# Nanobody substitutions at the strand face of LSm1

A histidine on one strand of LSm1 sits between a polar patch and a run of hydrophobic side chains, offering a binder both a hydrogen bond and a ring to lie against. The target is U6 snRNA-associated Sm-like protein LSm1, from Bilateria, and the binder is a 118-residue nanobody. All structures here are computed, and each change in binding reflects how a prediction rates the variant's interface, not a measurement.

Target sequence: MNYMPGTASLIEDIDKKHLVLLRDGRTLIGFLRSIDQFANLVLHQTVERIHVGKKYGDIPRGIFVVRGENVVLLGEIVSENC

Starting nanobody: QVQLVQSGGGLVQAGGSLRLSCAASVRVEDLVVAGWYRQAPGKQRELVADIFSNGRTYYADSGKGRFTISRDNAKNTVYLQMNRLKPEDTAVYYCHAIDRDNLDEQAWGQGTQVTVSS

Computed backbone of the complex, before any changes:
């Protein structure tokens, strides 16, 4: 089995801010704190970003757990200034 | 539904120590996350510490270096050891957890008062 670079990258991504796109179209932004053996991702300080036309709003979700099977895209956000 | 029962709070002088306990109605190894939040009067509830299913821990800056979270799988209990307590640690402490089998619901303990006198 070929080792995927993404797995090593996820280990290094702990405690970093991430954008998560879910299968149902929701977008989450939060700090990735844990990935368990069932691919559940634990996020802290999570907001759900909702787009309506050219505008968006953020809904605070706090701690939020995502099943890995529902993740379409996971990407680190490099945040220098808010 | 996971039930969380807290114990261990109280009144202590500054510099002292307390250990908080949180007994779960399910196996603690089946919790994706368990930990503590605290809320002082007039302030928002804030994260103190979490322990995750793989044993990794996270500490908020307010207690880092003074607080230690741990668990005892045989007793289905999560602990928060608080050392070198300060008056600003005075708050109601709430245990919380998320069960792997019900990711949409957070369970909360009843709250326990910690009062640190100077």
């Amino acid at each position: 089995m070929n080792y995927m670079p993404g797995t090593a990258s996820l280990i290094e991504d702990i405690d970093k801010k991430h954008l998560v796109l879910l299968r149902d179209g929701r977008t989450l932004i939060g700090f990735l704190r844990s990935i368990d053996q069932f691919a559940n991702l634990v996020l802290h300080q999570t907001v759900e970003r909702i787009h309506v036309g050219k505008k968006y709003g953020d809904i605070p979700r706090g701690i939020f757990v995502v099943r890995g099977e529902n993740v379409v895209l996971l990407g680190e956000i490099v945040s220098e200034n808010c | 539904q996971v039930q969380l029962v807290q114990s261990g709070g109280g009144l202590v002088q500054a510099g002292g120590s307390l250990r908080l306990s949180c007994a779960a109605s399910v196996r603690v190894e089946d919790l994706v996350v368990a930990g503590w939040y605290r809320q002082a009067p007039g302030k928002q509830r804030e994260l103190v510490a979490d322990i995750f299913s793989n044993g990794r821990t996270y500490y908020a800056d307010s207690g880092k270096g003074r607080f230690t979270i741990s668990r005892d799988n045989a007793k289905n209990t999560v602990y928060l050891q608080m050392n070198r307590l300060k008056p600003e640690d005075t708050a109601v402490y709430y245990c919380h957890a998320i069960d792997r089998d019900n990711l949409d619901e957070q369970a909360w303990g009843q709250g326990t008062q910690v009062t640190v006198s100077s």

Numbering runs sequentially along each chain and follows no antibody scheme. Each step modifies the baseline, meaning the best design so far, and every substitution is in the nanobody.

## Tyrosine 58 to tryptophan

Changing tyrosine 58 to tryptophan in CDR2 improves predicted binding, and this variant becomes the baseline. The tyrosine lies against target Arg33 and His44 and hydrogen bonds to Arg33. Tryptophan gives up that bond but keeps both neighbours, so its broader ring may simply cover them better. Target Ile63 also trades its contact with nanobody Val33 for contacts with framework Tyr37 and Leu47.

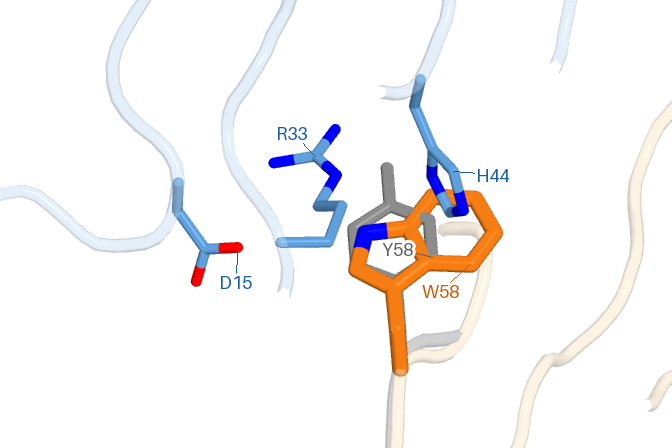
Tyrosine 58 to tryptophan, with the old side chain in gray, the new one in orange, and target Asp15, Arg33 and His44 in blue. Dashes in these pictures mark polar contacts in a single prediction; the text goes by what most predictions agree on, which may be fewer bonds.

## Valine 32 to leucine and leucine 103 to isoleucine

With valine 32 to leucine in CDR1 and leucine 103 to isoleucine in CDR3, the nanobody is predicted to bind far worse. In the baseline both residues rest on target Val65, and Leu103 also meets target Arg67. The variant cannot be placed reliably, so its contacts offer no explanation, and neither substitution is kept.

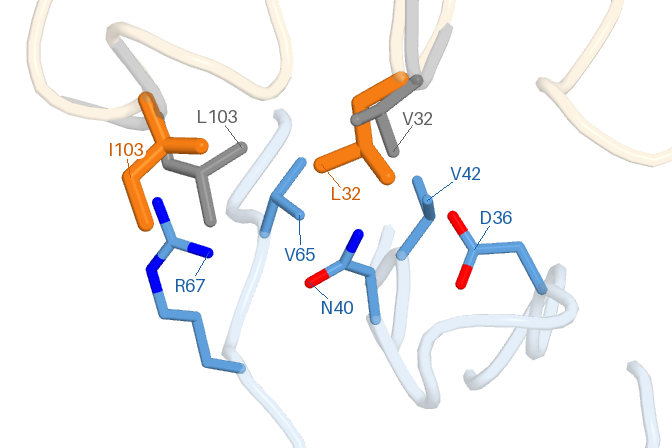
Valine 32 to leucine and leucine 103 to isoleucine, overlaid on the baseline pose near target Asn40, Val42, Val65 and Arg67.

## Valine 32 to tyrosine and aspartate 50 to threonine

Pairing valine 32 to tyrosine with aspartate 50 to threonine makes the modelled interaction much weaker, and the baseline stands. Before the change, Val32 touches target Val65, while Asp50 in CDR2 hydrogen bonds to target His44. No dependable binding arrangement emerges afterwards. Added bulk at one position or the missing carboxylate at the other could be responsible.

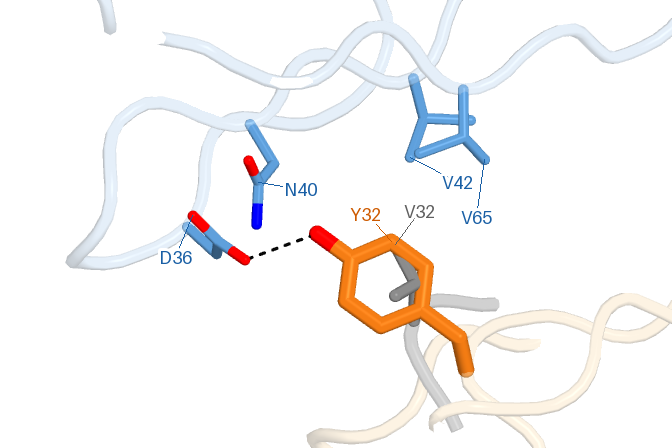
Valine 32 to tyrosine beside target Asp36, Asn40, Val42 and Val65.

## Valine 32 to tyrosine

On its own, valine 32 to tyrosine sharply reduces predicted binding and is dropped. The complex again has no clear geometry, so this substitution is enough to disrupt the model even with Asp50 present. The space beside target Val65 probably suits a compact side chain, which would also fit the earlier result with leucine.

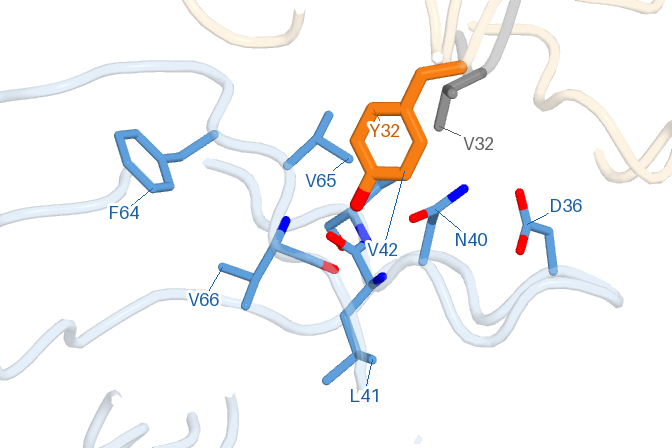
Valine 32 to tyrosine, superimposed on the baseline pose among target Asp36, Asn40, Val42 and Val65.

## Valine 33 to isoleucine and serine 53 to lysine

Together, valine 33 to isoleucine in CDR1 and serine 53 to lysine in CDR2 are expected to hurt binding badly. Val33 only grazes target Val42, Ile63 and Val65, and Ser53 has little contact with target Asp36. Longer side chains could in principle fill the gap and reach the acid, but the variant finds no convincing placement. The cause is unresolved, and the baseline stays.

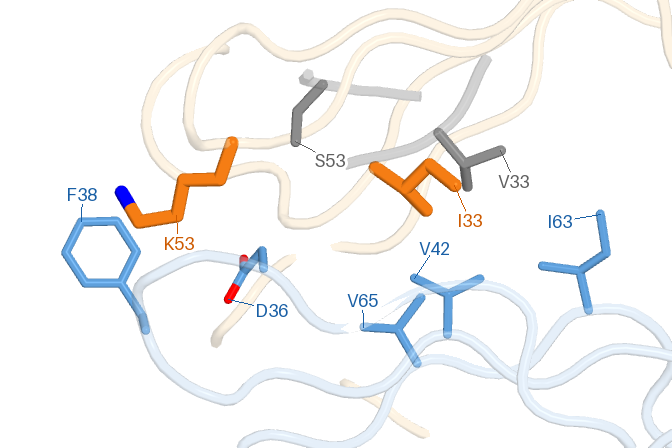
Valine 33 to isoleucine and serine 53 to lysine, with target Asp36, Phe38, Val42, Ile63 and Val65.

## Aspartate 50 to proline

Predicted binding falls steeply with aspartate 50 to proline, which is not retained. Proline contacts target Ile63 in place of the aspartate's hydrogen bond and packing with target His44. The surroundings shift too: nanobody Val32 moves from target Val65 to Val42, and nanobody Phe52 loses target Ser34. A new hydrogen bond from nanobody Asn54 to the backbone of target Arg33 does not compensate. Losing the polar partner of His44 is a likely cost, though proline may also strain the backbone.

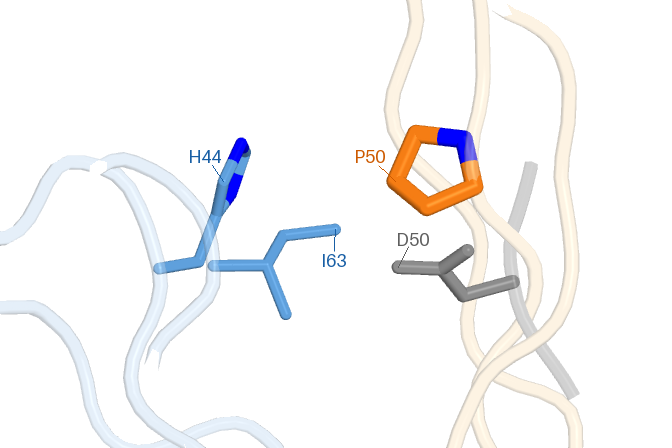
Aspartate 50 to proline next to target His44 and Ile63.

## Aspartate 50 to leucine and arginine 100 to alanine

A variant carrying aspartate 50 to leucine and arginine 100 to alanine is predicted to bind much worse and is set aside. Leucine cannot reproduce the hydrogen bond to target His44, and alanine lacks the long side chain that Arg100 in CDR3 lays against target Phe38. Either loss could matter, and the new pose is too uncertain to separate them.

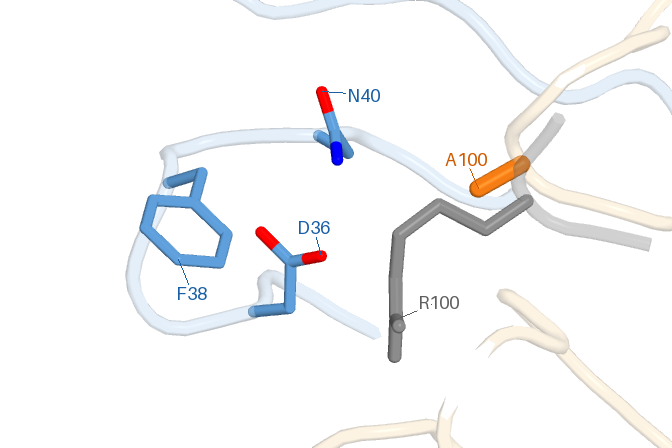
Arginine 100 to alanine near target Asp36, Phe38 and Asn40.

## Phenylalanine 52 to serine and asparagine 54 to arginine

The CDR2 substitutions phenylalanine 52 to serine and asparagine 54 to arginine greatly weaken the modelled interaction, so neither carries forward. Phe52 spans target Arg33, Ser34 and Val42, whereas Asn54 only brushes target Ser34 and Ile35. Removing the ring is a plausible cause, but the variant has no trustworthy pose and the arginine may contribute.

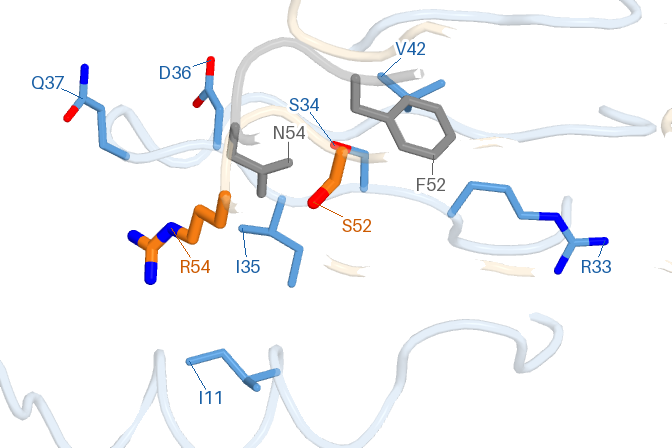
Phenylalanine 52 to serine and asparagine 54 to arginine, with target Arg33, Ser34, Ile35 and Val42.

## Valine 33 to leucine and arginine 56 to phenylalanine

Combining valine 33 to leucine with arginine 56 to phenylalanine strongly reduces predicted binding, leaving the baseline as it is. Both original residues make only light contact in this baseline, Val33 with target Val42, Ile63 and Val65, and Arg56 in CDR2 with target Ile14 and Arg33. Such slight contacts do not explain why the variant lacks a well-defined pose.

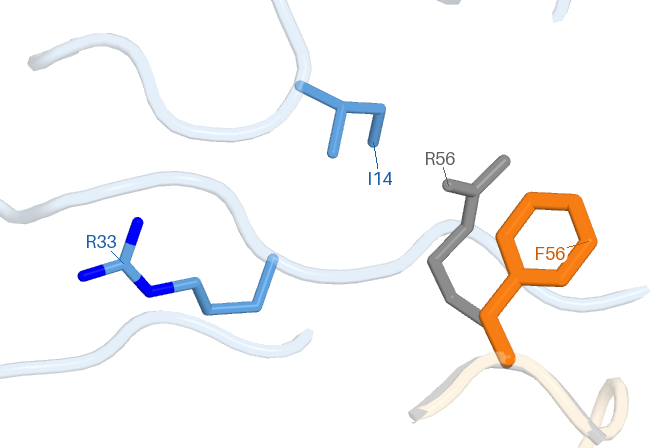
Arginine 56 to phenylalanine, overlaid on the baseline pose beside target Ile14 and Arg33.

## Asparagine 54 to serine and isoleucine 98 to phenylalanine

With asparagine 54 to serine and isoleucine 98 to phenylalanine, the modelled interaction gets stronger, and both join the baseline. In CDR3, Ile98 reaches target Val65, while phenylalanine covers Ile63 as well. Serine lets go of the asparagine's faint contact with target Ser34 and Ile35. Nearby, nanobody Val33 gains target Val42 and nanobody Val32 loses Val65. Wider coverage of the hydrophobic strand is a reasonable explanation, although neither substitution is tested alone.

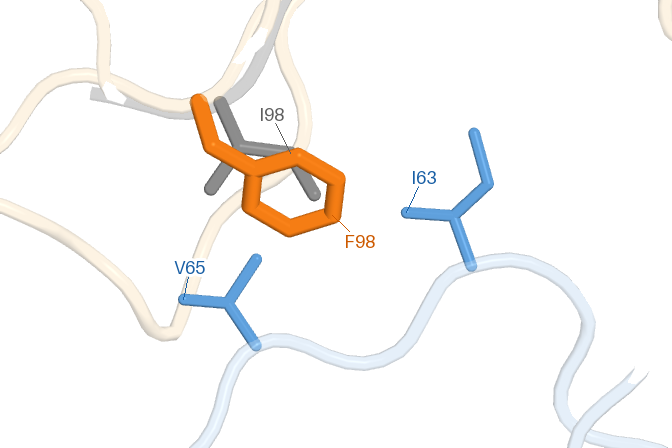
Isoleucine 98 to phenylalanine with target Ile63 and Val65.

## Leucine 31 to phenylalanine and leucine 103 to isoleucine

Adding leucine 31 to phenylalanine and leucine 103 to isoleucine is expected to help binding, and the pair is carried forward. Position 31 in CDR1 has no consistent target contact before or after. Leu103 meets target Asn40, Val65 and Arg67, whereas isoleucine lies along Val65, Val66 and Arg67. Nanobody Val32 now touches target Asn40 and Val65, and nanobody His96 reaches target Ile63.

Isoleucine's branching may fit this strand better, but an indirect effect of Phe31 is also possible. Since Ile103 is accepted here, Leu32 becomes the likelier source of the loss when those two are paired.

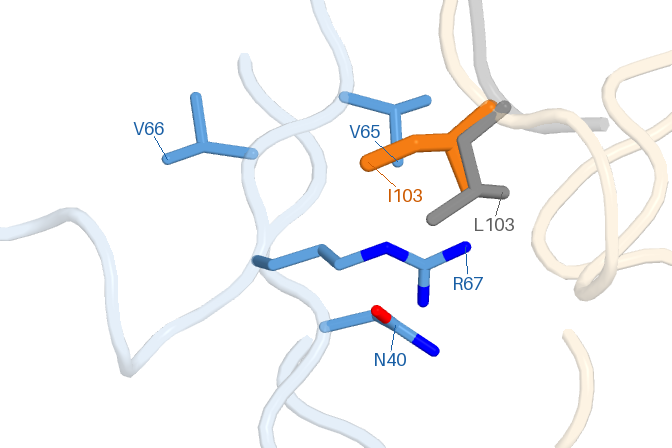
Leucine 103 to isoleucine alongside target Asn40, Val65, Val66 and Arg67.

## Histidine 96 to tyrosine

The nanobody is predicted to bind worse with histidine 96 to tyrosine in CDR3, so histidine stays. Either ring rests on target Ile63, but in the variant nanobody Asp50 loses its packing against target His44. The larger ring may disturb this neighbouring part of the interface.

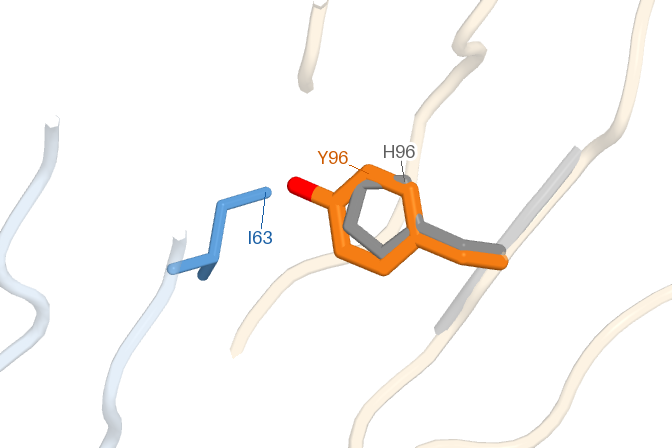
Histidine 96 to tyrosine beside target Ile63.

## Arginine 100 to phenylalanine

This step, arginine 100 to phenylalanine, greatly reduces predicted binding and is discarded. Arg100 lies against target Phe38 and makes a backbone hydrogen bond to target Arg67. Although phenylalanine could pair with an aromatic ring, the variant has no reliable placement. With target Asp36 and Asn40 nearby, the site may prefer arginine's charge or flexibility.

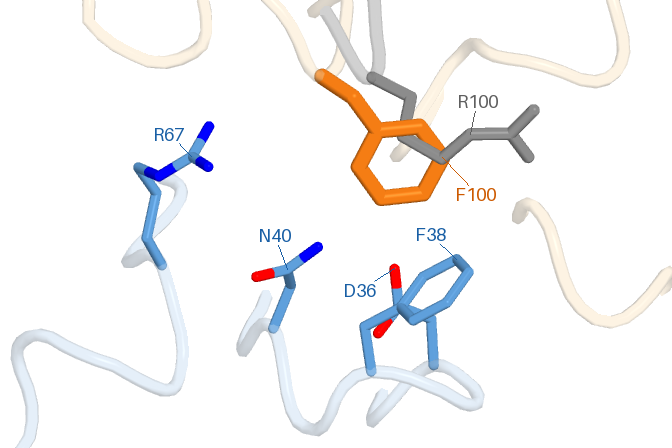
Arginine 100 to phenylalanine among target Asp36, Phe38, Asn40 and Arg67.

## Aspartate 50 to phenylalanine

The modelled interaction becomes far weaker with aspartate 50 to phenylalanine, and the baseline holds. A bulky nonpolar ring replaces the hydrogen-bonding partner of target His44, and the pose becomes uncertain. Taken with the proline, threonine and leucine variants, this suggests that the position depends on the reach and polarity of the carboxylate.

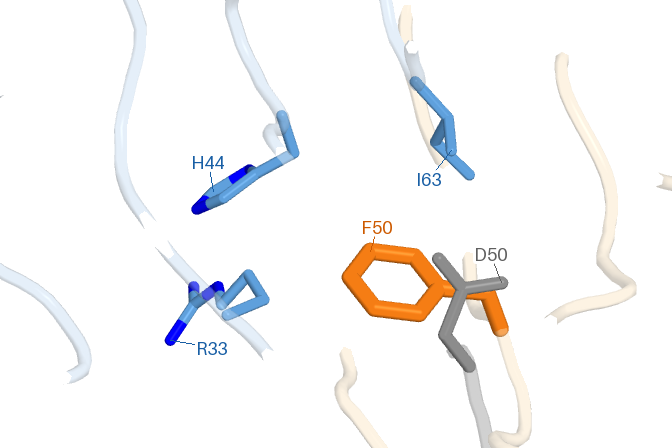
Aspartate 50 to phenylalanine with target Arg33, His44 and Ile63.

## Phenylalanine 52 to serine and isoleucine 103 to phenylalanine

Introducing phenylalanine 52 to serine with isoleucine 103 to phenylalanine is expected to hurt binding severely, and neither is adopted. The first removes the ring over target Arg33, Ser34 and Val42, and the second adds bulk against target Val65, Val66 and Arg67. No credible pose results. Both variants containing Ser52 fare poorly, but each includes another substitution.

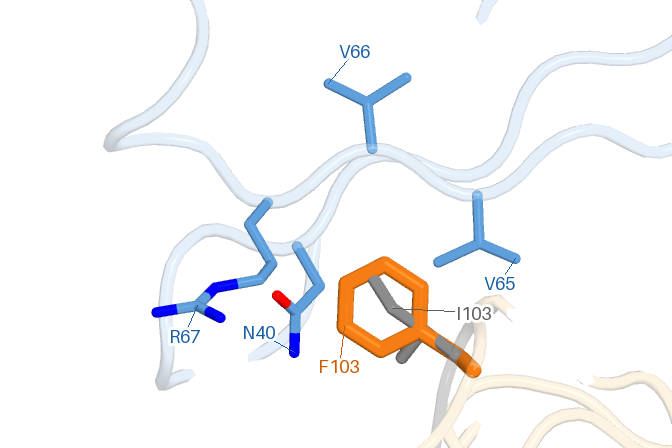
Isoleucine 103 to phenylalanine near target Asn40, Val65, Val66 and Arg67.

## Phenylalanine 52 to leucine and tryptophan 58 to leucine

Predicted binding is much reduced by phenylalanine 52 to leucine with tryptophan 58 to leucine, so both rings remain. Leu52 keeps target Arg33 and Val42 but loses Ser34, while Leu58 still meets target Arg33 and His44. Nanobody Leu47 and Asp50 stop packing against His44, and nanobody Arg56 loses its salt bridge to target Asp15. New contacts, including a salt bridge from Asp50 to target Arg33, do not offset this. Flat rings may support this region in a way that leucines cannot.

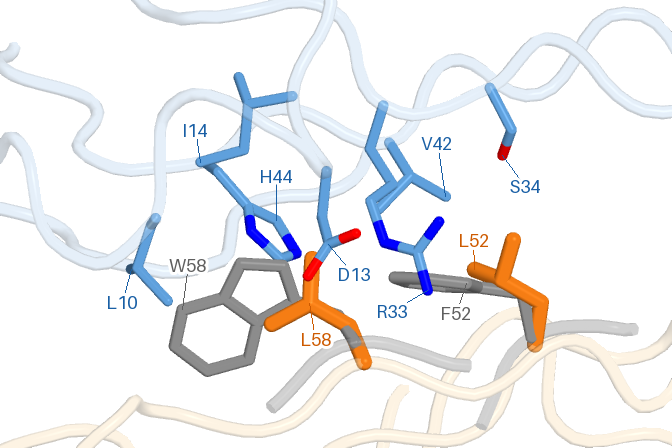
Phenylalanine 52 to leucine and tryptophan 58 to leucine, with target Arg33, Ser34, Val42 and His44.

## The resulting nanobody

The best design carries leucine 31 to phenylalanine, asparagine 54 to serine, tyrosine 58 to tryptophan, isoleucine 98 to phenylalanine and leucine 103 to isoleucine. It is predicted to bind far better than the starting nanobody, with moderate confidence in the modelled interface.

Final sequence: QVQLVQSGGGLVQAGGSLRLSCAASVRVEDFVVAGWYRQAPGKQRELVADIFSSGRTWYADSGKGRFTISRDNAKNTVYLQMNRLKPEDTAVYYCHAFDRDNIDEQAWGQGTQVTVSS

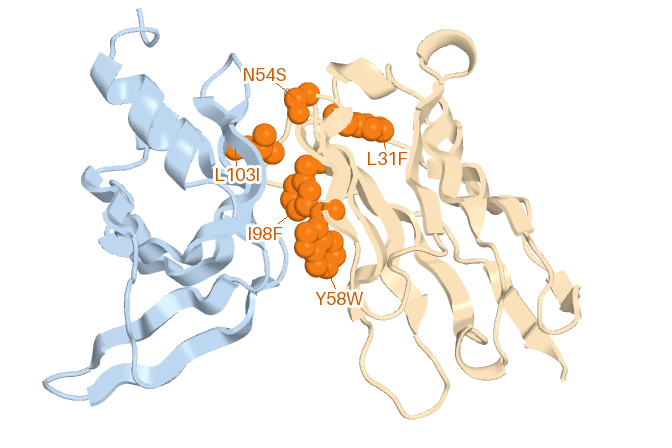
The whole final complex, with LSm1 in pale blue, the nanobody in pale orange, and side chains that differ from the start as orange spheres.

## What LSm1 wants from a binder

Around target Arg33 and His44, the predictions favor aspartate at nanobody position 50 to hydrogen bond with the histidine, accompanied by the broad rings of Phe52 and Trp58. Nanobody Arg56 adds a salt bridge to target Asp15, though not in every model.

Along target Ile63 to Arg67, they favor closely fitted hydrophobic side chains: compact valines at nanobody positions 32 and 33, with Phe98 and Ile103, each of which enters alongside another substitution. Nanobody Tyr37, Leu47 and His96 surround target Ile63, and arginine is preferred at position 100 beside target Phe38.

The predictions argue most directly against proline or phenylalanine at 50, tyrosine at 32 and phenylalanine at 100, and less strongly against tyrosine at 96. Paired substitutions also caution against shrinking the CDR2 rings or enlarging Val33. Extra bulk appears useful only where it extends an existing contact and leaves the network around target His44 intact.